# Mutating an antibody Fv against a 2Fe-2S ferredoxin-type protein

The target is a 2Fe-2S ferredoxin-type domain-containing protein from Chitinophagaceae: MYQIKVKFEQVGRSPVVLHQVAASQSLLDICLDNGIELQHKCGASCACSTCHLYVVTGMAFLSGITSREEDFIERAENPRPESRLGCQCTLLPGTGELEIMVPDQQQFVQEEEGILL

The starting Fv, numbered sequentially along each chain: VH: DVQLQESGPSLVKPSQTLSLTCSVTGDSITNSFWSWIRKFPGNRLEYMGYVAYDGETQYNPSLKSRISITRDTSKNQYYLDLNSVTTEDTATYYCANLFFDYWGQGTLVTVSA VL: DIVLTQSPATLSVTPGNSVSLSCRASQSIRSLLHWYQQKSHESPRLLIKATSLLESGIPSRFSGSGSGTDFTLSINSVETEDFGMYFCQQDYELPFTFGGGTKLEIK

Computed backbone of the complex, before any changes:
């Protein structure tokens, strides 16, 4: 079982601590199941960068990053070396603790439809 | 504030078991993960392992056959047992949380005949 | 195991000057590198998480940079309370490991 501290870049949003999180789930699914909004336009298929988050501590407890994930991270807003895609981060078997940062989701009008709206 | 305090013997004979206690105040040990770290003469730090809030453990593989980390939630304490010590286990032992943002004061344990 | 190599082993500085401390990892740890200060007879204190995230209560003269294998802790205008040992630590993979330390001392 895992404990996950979720911090937010959005100003004024308090951290959330998720307790007793089962292994073998993605960080995206964990966020959604706990009412934490995280964009996922491609339906978690690793074909976009909208489920982008930062791993502050506990990378050792997540499935390894692939070159496909790295390619899509480069397209995210403000990519960093600690960037991961939430749909590609699966909790490994075992127990541990993570701290993640959810970026400020600045695309409130969705960039792909900015002109159409 | 969370505070951690190590206690136990300062001298242990070779081949014996080194046993230490960490007393935690300011939070319940069931709310976090708790670690042991040691600092050898010459300033080398070694992560030893941790115990989860539900009692599951993770140990440094270099110590796996000798180390045991346990807890007593009613006393708000967790423990280190290191079996079959040698003089190379002489170190300052620290308790800390999993990611080492809260540390105890440390306790020097000397292993000597 | 991931080896963290800190350099220099000892760094002598006059208060008011700036310094940089190096930590090099034996393989990429991305940004999962953390910095600690330990003064004589005290416990380690966390300064910086994830390369550059300054902990609450830590003076802004401390900063961190780097990624991959090469990391730097910078202290702008060193003050007398800054002297002591500095350790880097990674949690990119188990077991967690620490660097050998850099002693910052008065010149």
């Amino acid at each position: 079982m895992y404990q996950i501290k979720v911090k937010f870049e959005q100003v004024g949003r308090s951290p959330v601590v998720l307790h007793q999180v089962a292994a073998s789930q993605s960080l995206l699914d964990i966020c959604l199941d706990n009412g934490i909004e995280l964009q996922h336009k491609c339906g978690a298929s690793c074909a976009c960068s909208t489920c982008h988050l930062y791993v502050v501590t506990g990378m050792a407890f997540l499935s390894g990053i692939t070159s496909r994930e790295e390619d899509f991270i480069e397209r995210a807003e403000n990519p960093r070396p600690e960037s991961r895609l939430g749909c590609q981060c699966t909790l490994l078997p075992g127990t541990g603790e993570l701290e993640i940062m959810v970026p400020d989701q600045q695309q409130f009008v969705q960039e792909e439809e900015g002109i159409l709206l | 504030d969370v505070q951690l305090q190590e206690s136990g013997p300062s001298l242990v004979k070779p081949s014996q078991t080194l046993s230490l206690t960490c007393s935690v105040t300011g939070d319940s040990i069931t709310n976090s993960f708790w670690s042991w770290i040691r600092k050898f003469p010459g300033n080398r730090l070694e992560y030893m392992g941790y115990v989860a809030y539900d009692g599951e453990t993770q140990y440094n593989p270099s110590l796996k056959s000798r180390i045991s980390i346990t807890r007593d939630t009613s006393k708000n304490q967790y423990y280190l047992d290191l079996n079959s010590v040698t003089t190379e286990d002489t170190a300052t032992y620290y308790c800390a949380n999993l990611f080492f943002d809260y540390w105890g004061q440390g306790t020097l344990v000397t292993v000597s005949a | 195991d991931i080896v963290l190599t800190q350099s220099p082993a000892t760094l002598s500085v006059t208060p008011g000057n700036s310094v940089s401390l190096s930590c090099r990892a034996s393989q990429s740890i991305r940004s999962l590198l953390h910095w600690y200060q330990q003064k004589s007879h005290e416990s380690p204190r966390l300064l910086i998480k994830a390369t550059s995230l300054l902990e609450s209560g830590i003076p802004s003269r401390f900063s961190g940079s780097g990624s991959g294998t090469d990391f730097t802790l910078s202290i702008n205008s060193v003050e007398t309370e800054d002297f002591g040992m500095y350790f880097c630590q990674q949690d990119y993979e188990l077991p967690f490991t620490f660097g050998g330390g850099t002693k910052l001392e008065i010149k």

Every structure and outcome here is a computed prediction; nothing has been measured.

## Step 1: VL Y92L

Q: VL Tyr92, in CDR-L3, packs against target Met59 and shares a backbone hydrogen bond with Ala60. Is predicted binding lost with Y92L?

A: Yes, it declines sharply, and no reliable pose emerges. Leucine could make the same backbone bond, so the missing aromatic side chain is the likelier cause.

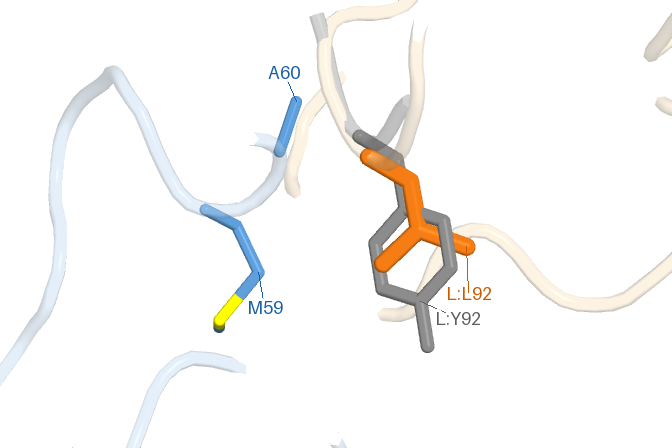
VL Y92L near target Met59 and Ala60, with the old side chain gray, the new one orange and target residues blue. Dashes in these pictures mark polar contacts in a single prediction; the text follows the consensus of the predictions, so the two can differ.

## Step 2: VH Y53L

Q: VH Tyr53, in CDR-H2, lies against target Met1 and Gln20 and hydrogen-bonds to the Gln20 backbone. True or false: Y53L would cost some predicted binding.

A: False; it is retained. The leucine rests on target Gln3 instead, while VH Glu56 loses touch with Thr95. The tyrosine's hydrogen bond seems dispensable. The starting design remains the current lead.

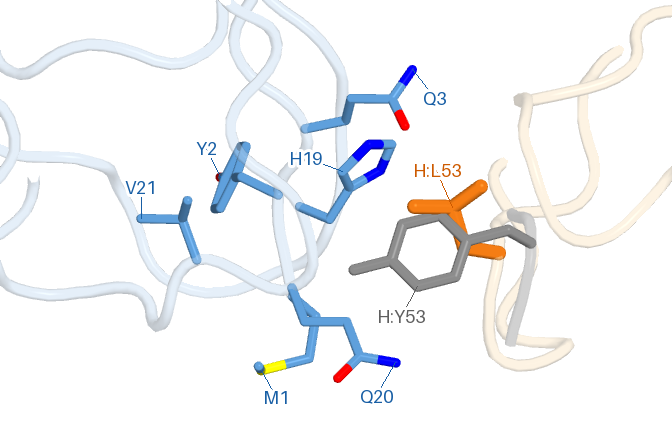
VH Y53L near target Met1, Gln3 and Gln20.

## Step 3: VL S31T + L94M

Q: VL Ser31 packs against and hydrogen-bonds to target Glu82, while VL Leu94 only grazes Ala60 and Phe61. Is S31T + L94M a predicted improvement over the current lead?

A: No, it is a large step backward, with no dependable pose. Threonine's extra methyl might crowd Glu82, but either mutation could be responsible.

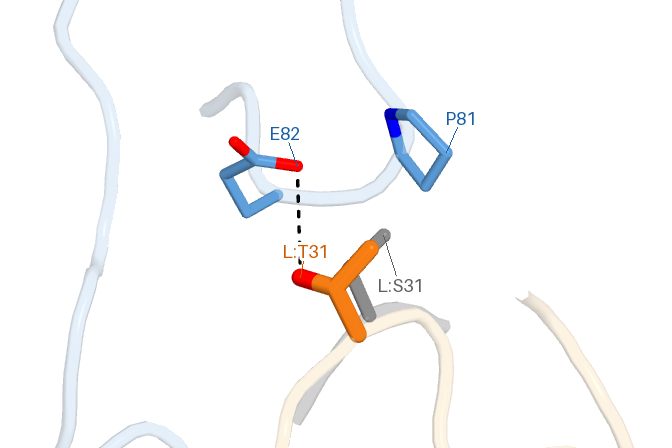
VL S31T near target Pro81 and Glu82.

## Step 4: VL Y92W + L94Y

Q: VL Tyr92 sits on target Met59 and Ala60, and VL Leu94 brushes Ala60 and Phe61. Is Y92W + L94Y bad news for predicted binding?

A: Yes, it suffers, and the pose is uncertain. Two larger side chains may overfill this part of CDR-L3, though their effects cannot be separated.

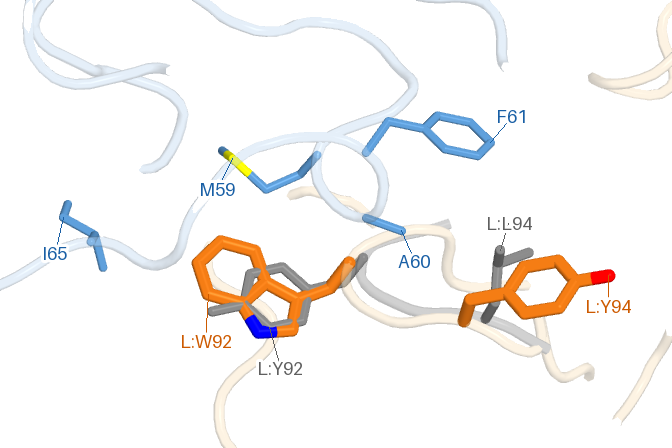
VL Y92W + L94Y near target Met59, Ala60, Phe61 and Ile65.

## Step 5: VH F33L + Y50R

Q: VH Phe33 covers target Gln3, Thr95, Gly96 and Glu97. VH Tyr50 packs against Phe61, Thr95 and Gly96 and hydrogen-bonds to the Thr95 backbone. Does F33L + Y50R strengthen or weaken the modelled complex?

A: It weakens it greatly, leaving no trustworthy pose. Arginine may be poorly suited to the uncharged surface under the tyrosine, but this pair alone cannot assign blame.

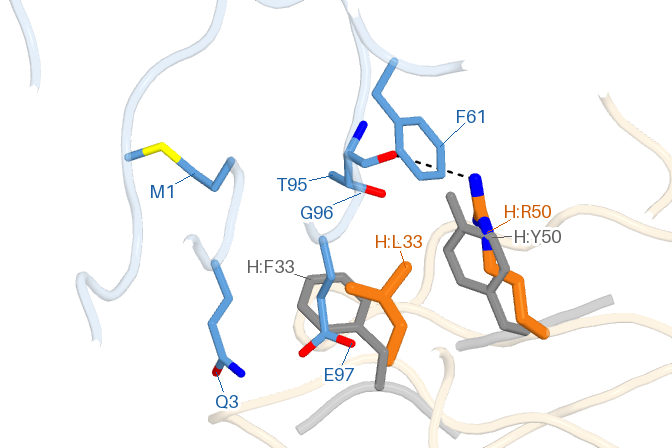
VH F33L + Y50R near target Gln3, Phe61, Thr95, Gly96 and Glu97.

## Step 6: VH Y53S + VL D91L

Q: VH Tyr53 contacts target Met1 and Gln20. VL Asp91 packs against Thr57 and hydrogen-bonds to the backbones of Gly58 and Ala60. Might Y53S + D91L be expected to bind more poorly?

A: Yes, poorer binding is expected, and no pose is convincing. Since VH 53 tolerates leucine, suspicion leans toward losing the aspartate's polar side chain, although serine may also be too small.

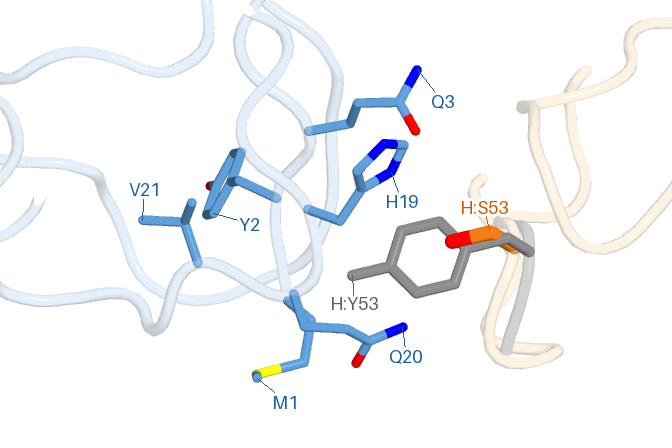
VH Y53S near target Met1, Tyr2 and Gln20.

## Step 7: VL F96M

Q: VL Phe96, in CDR-L3, rests on target Phe61. Is predicted binding lost with F96M?

A: No, it is preserved. Methionine makes no consistent contact, but VL Leu94 now packs against target Ala60 and Phe61, perhaps compensating. The current lead is unchanged.

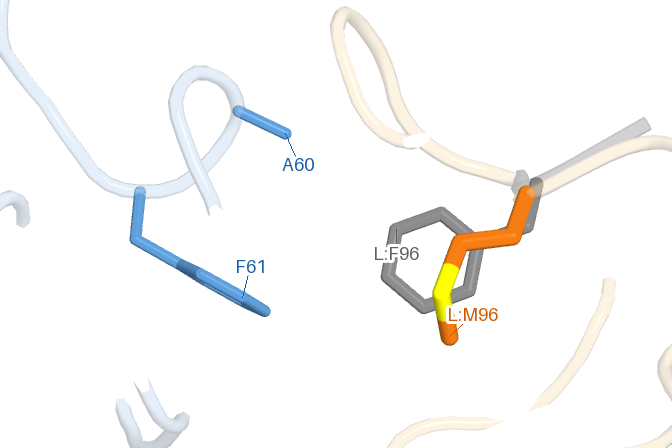
VL F96M near target Ala60 and Phe61.

## Step 8: VL L53R

Q: VL Leu53, in CDR-L2, packs against target Val56. True or false: L53R would cost some predicted binding.

A: False; predicted binding rises. Arginine keeps the Val56 contact and adds a salt bridge to target Glu82. Its long stem can pack while its charged tip reaches the acid, apparently outweighing the like charge of nearby target Arg80. This becomes the current lead.

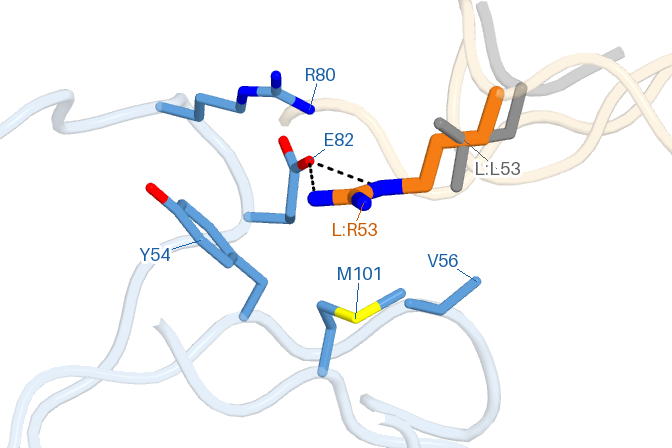
VL L53R near target Val56, Arg80 and Glu82.

## Step 9: VH F33L + Y53F

Q: VH Phe33 covers target Gln3 and Thr95 through Glu97. VH Tyr53 now packs against Gln20 and hydrogen-bonds to the Tyr2 and Gln20 backbones. Is F33L + Y53F a predicted improvement over the current lead?

A: Yes, an improvement, and both mutations are kept. VH Leu33 holds on to target Gly96 and Glu97, and VH Phe53 packs against Met1, Tyr2 and Gln20. VH Leu98 gains Phe61, while VL Arg30 loses Ile65.

Nonpolar packing may serve better here than the hydroxyl's bonds, but neither mutation can claim the gain alone. With F33L tolerated here, Y50R looks the likelier culprit in step 5.

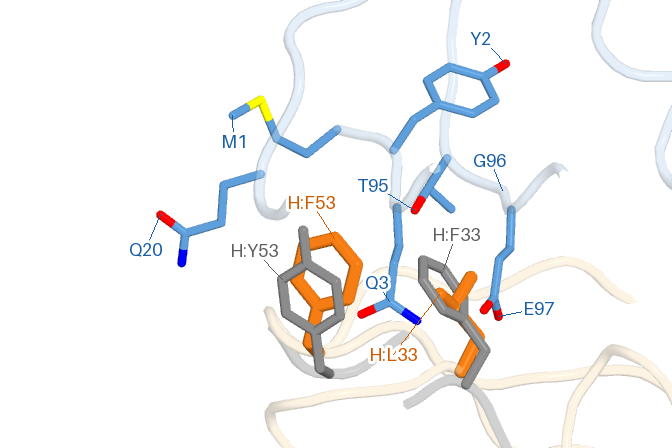
VH F33L + Y53F near target Met1, Tyr2, Gln20, Gly96 and Glu97.

## Step 10: VH L98M + VL R53I

Q: VH Leu98, in CDR-H3, touches target Phe61, Gly96 and Glu97. VL Arg53 touches Val56 and pairs with Glu82. Is L98M + R53I bad news for predicted binding?

A: Yes, it suffers. Methionine keeps Phe61 and Glu97 but drops Gly96, and isoleucine keeps only Val56. Losing the salt bridge is a plausible cause, consistent with step 8, though the methionine may contribute.

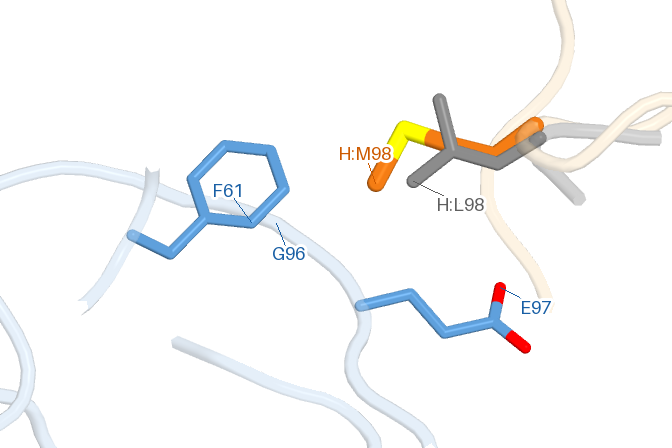
VH L98M near target Phe61, Gly96 and Glu97.

## Step 11: VH N31V

Q: VH Asn31, in CDR-H1, hydrogen-bonds through its backbone to target Gln3. Does N31V strengthen or weaken the modelled complex?

A: It does neither. Valine only skims Gln3 and His19, suggesting that little depends on this side chain. The current lead keeps asparagine.

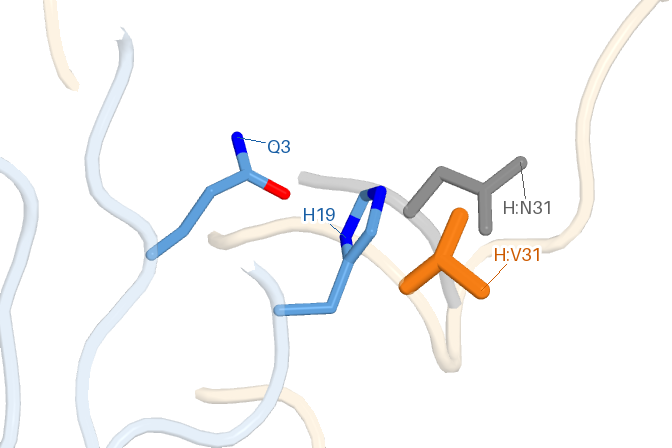
VH N31V near target Gln3 and His19.

## Step 12: VL F96Y

Q: VL Phe96 packs against target Phe61. Might the F96Y variant be expected to bind more poorly?

A: Yes, poorer binding is expected. The Fv adopts a different pose, with the tyrosine hydrogen-bonded to the backbone of target Ala47. Methionine is tolerated here, so the trouble is probably a polar hydroxyl that fits badly in the original site.

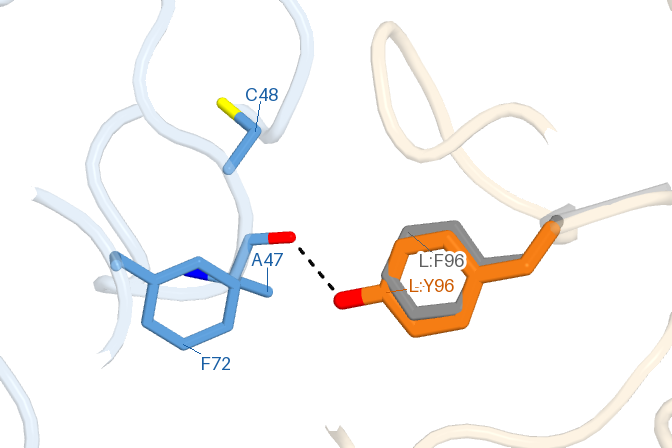
VL F96Y near target Ala47, Cys48 and Phe72, with the old binder laid onto the new pose.

## Step 13: VH A52Y + VL S52Y

Q: VH Ala52 touches target Thr95, and VL Ser52 hydrogen-bonds to target Arg80. Is predicted binding lost with A52Y + S52Y?

A: No, it is gained, and both mutations join the current lead. VH Tyr52 packs against target Met1 and hydrogen-bonds to the Gln20 backbone. VL Tyr52 packs against and hydrogen-bonds to both Arg80 and Glu82. VH Tyr50 gains Gly96, while VH Phe53 gives up Met1 and Tyr2 and VH Leu98 gives up Phe61.

Each tyrosine seems to reach surface that its small predecessor could not, but their shares of the gain are unknown.

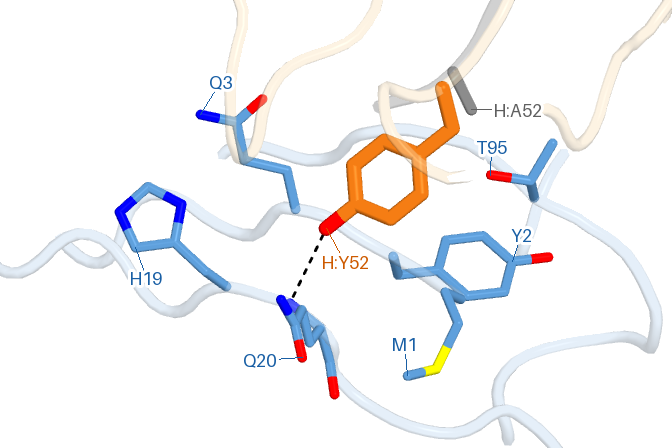
VH A52Y near target Met1, Gln20 and Thr95.

## Step 14: VL L32Y + Y52S

Q: VL Leu32 packs against target Thr57 and Met59, and VL Tyr52 engages Arg80 and Glu82. True or false: L32Y + Y52S would cost some predicted binding.

A: False; it is retained. VL Tyr32 packs against target Met59 and Glu82 and hydrogen-bonds to the Val55 backbone, while VL Ser52 has no lasting contact. VL Ser31 loses its bonds to Glu82 and VL Arg30 its packing on Pro81. VH Tyr52 picks up packing on Gln3 and Gln20, and VH Glu56 on Met1. Gains and losses may simply cancel, and the current lead stands.

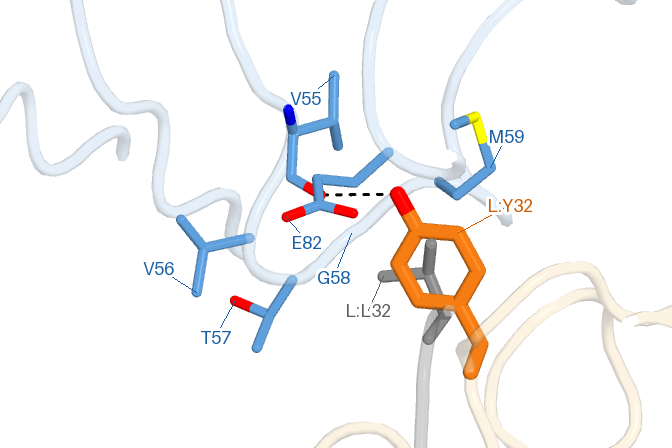
VL L32Y near target Val55, Thr57, Met59 and Glu82.

## Step 15: VH L33V + T57I

Q: VH Leu33 packs against target Gly96 and Glu97, and VH Thr57 scarcely reaches Thr95. Is L33V + T57I a predicted improvement over the current lead?

A: No, it is a large step backward. Valine packs only against Glu97, adding a hydrogen bond from its own backbone, and isoleucine finds no regular partner. VH Tyr50 also leaves Gly96 and VH Asn31 loses its bond to Gln3, although VH Leu98 regains Phe61. Valine may be too short to cover Gly96, but T57I could also disturb the region.

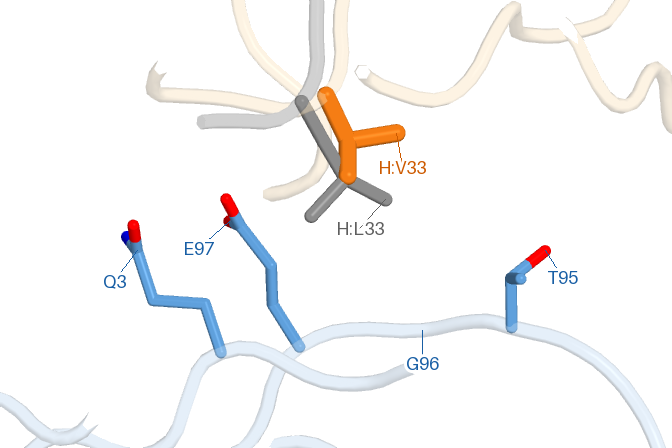
VH L33V near target Gln3, Thr95, Gly96 and Glu97.

## Step 16: VH Y52R + VL R30I

Q: VH Tyr52 contacts target Met1 and Gln20. VL Arg30 packs against Ile65 and Pro81, hydrogen-bonds to the Pro81 backbone and forms a salt bridge with Glu70. Is Y52R + R30I bad news for predicted binding?

A: Yes, it suffers badly, and no reliable pose remains. Isoleucine cannot pair with Glu70, and arginine may fit poorly against Met1. Either could explain the drop.

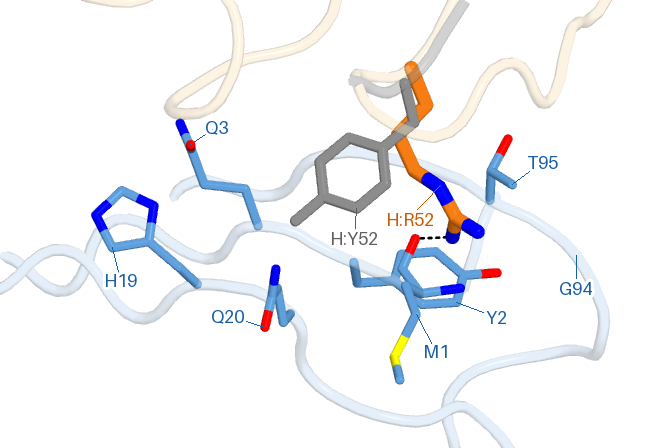
VH Y52R near target Met1, Gln3 and Gln20.

## Step 17: VL R30H + D91M

Q: VL Arg30 reaches target Ile65, Glu70 and Pro81. VL Asp91 packs against Thr57 and hydrogen-bonds to the backbone from Gly58 to Ala60. Does R30H + D91M strengthen or weaken the modelled complex?

A: It weakens it greatly, and the pose is uncertain. Histidine is shorter than arginine and mostly uncharged, while methionine lacks aspartate's strong hydrogen-bond acceptors. Both positions look sensitive, though neither is tested alone.

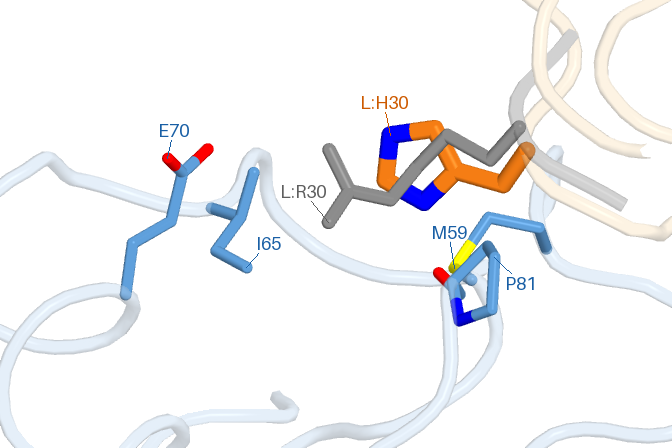
VL R30H near target Ile65, Glu70 and Pro81, with the variant laid onto the earlier design's pose.

## What this target wants from a binder

The best design comes from step 13 and carries VH F33L + A52Y + Y53F and VL S52Y + L53R. It is predicted to bind far better than the start, with a confidently modelled interface.

Its sequence is: VH: DVQLQESGPSLVKPSQTLSLTCSVTGDSITNSLWSWIRKFPGNRLEYMGYVYFDGETQYNPSLKSRISITRDTSKNQYYLDLNSVTTEDTATYYCANLFFDYWGQGTLVTVSA VL: DIVLTQSPATLSVTPGNSVSLSCRASQSIRSLLHWYQQKSHESPRLLIKATYRLESGIPSRFSGSGSGTDFTLSINSVETEDFGMYFCQQDYELPFTFGGGTKLEIK

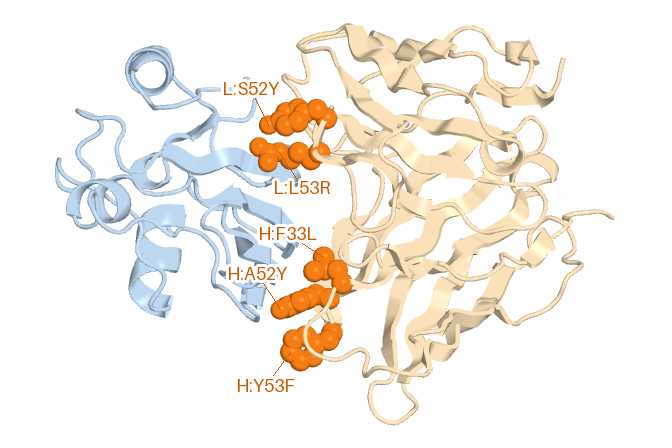
The whole final complex, with the target pale blue, the binder pale orange and side chains that differ from the start as orange spheres.

Around the target's charged residues, the predictions favor long, positive side chains that also pack: VL Arg53 between Val56 and Glu82 and, on less direct evidence, VL Arg30 beside Glu70 and Pro81. VL Ser31 and VL Tyr52 add hydrogen bonds to Glu82, though the tyrosine can be given up when VL 32 becomes tyrosine.

Along target Thr57 to Phe61, they favor keeping VL Asp91 and VL Tyr92, which bond to the target backbone, and a nonpolar residue at VL 96.

Over target Thr95 to Glu97, they favor VH Tyr50 and a hydrophobic residue at least as large as leucine at VH 33. Near Met1 and Gln20, they favor VH Tyr52 beside a sizeable nonpolar residue at VH 53. VH Phe99 also packs broadly, from target Gln3 to Lys5 and on Val17 and Glu97, but is never varied.

The clearest things to avoid are leucine at VL 92 and tyrosine at VL 96, each predicted to weaken binding on its own. Paired mutations also argue, less firmly, against arginine at VH 50 or 52, valine at VH 33, hydrophobic replacements for VL Asp91, and removing either VL arginine.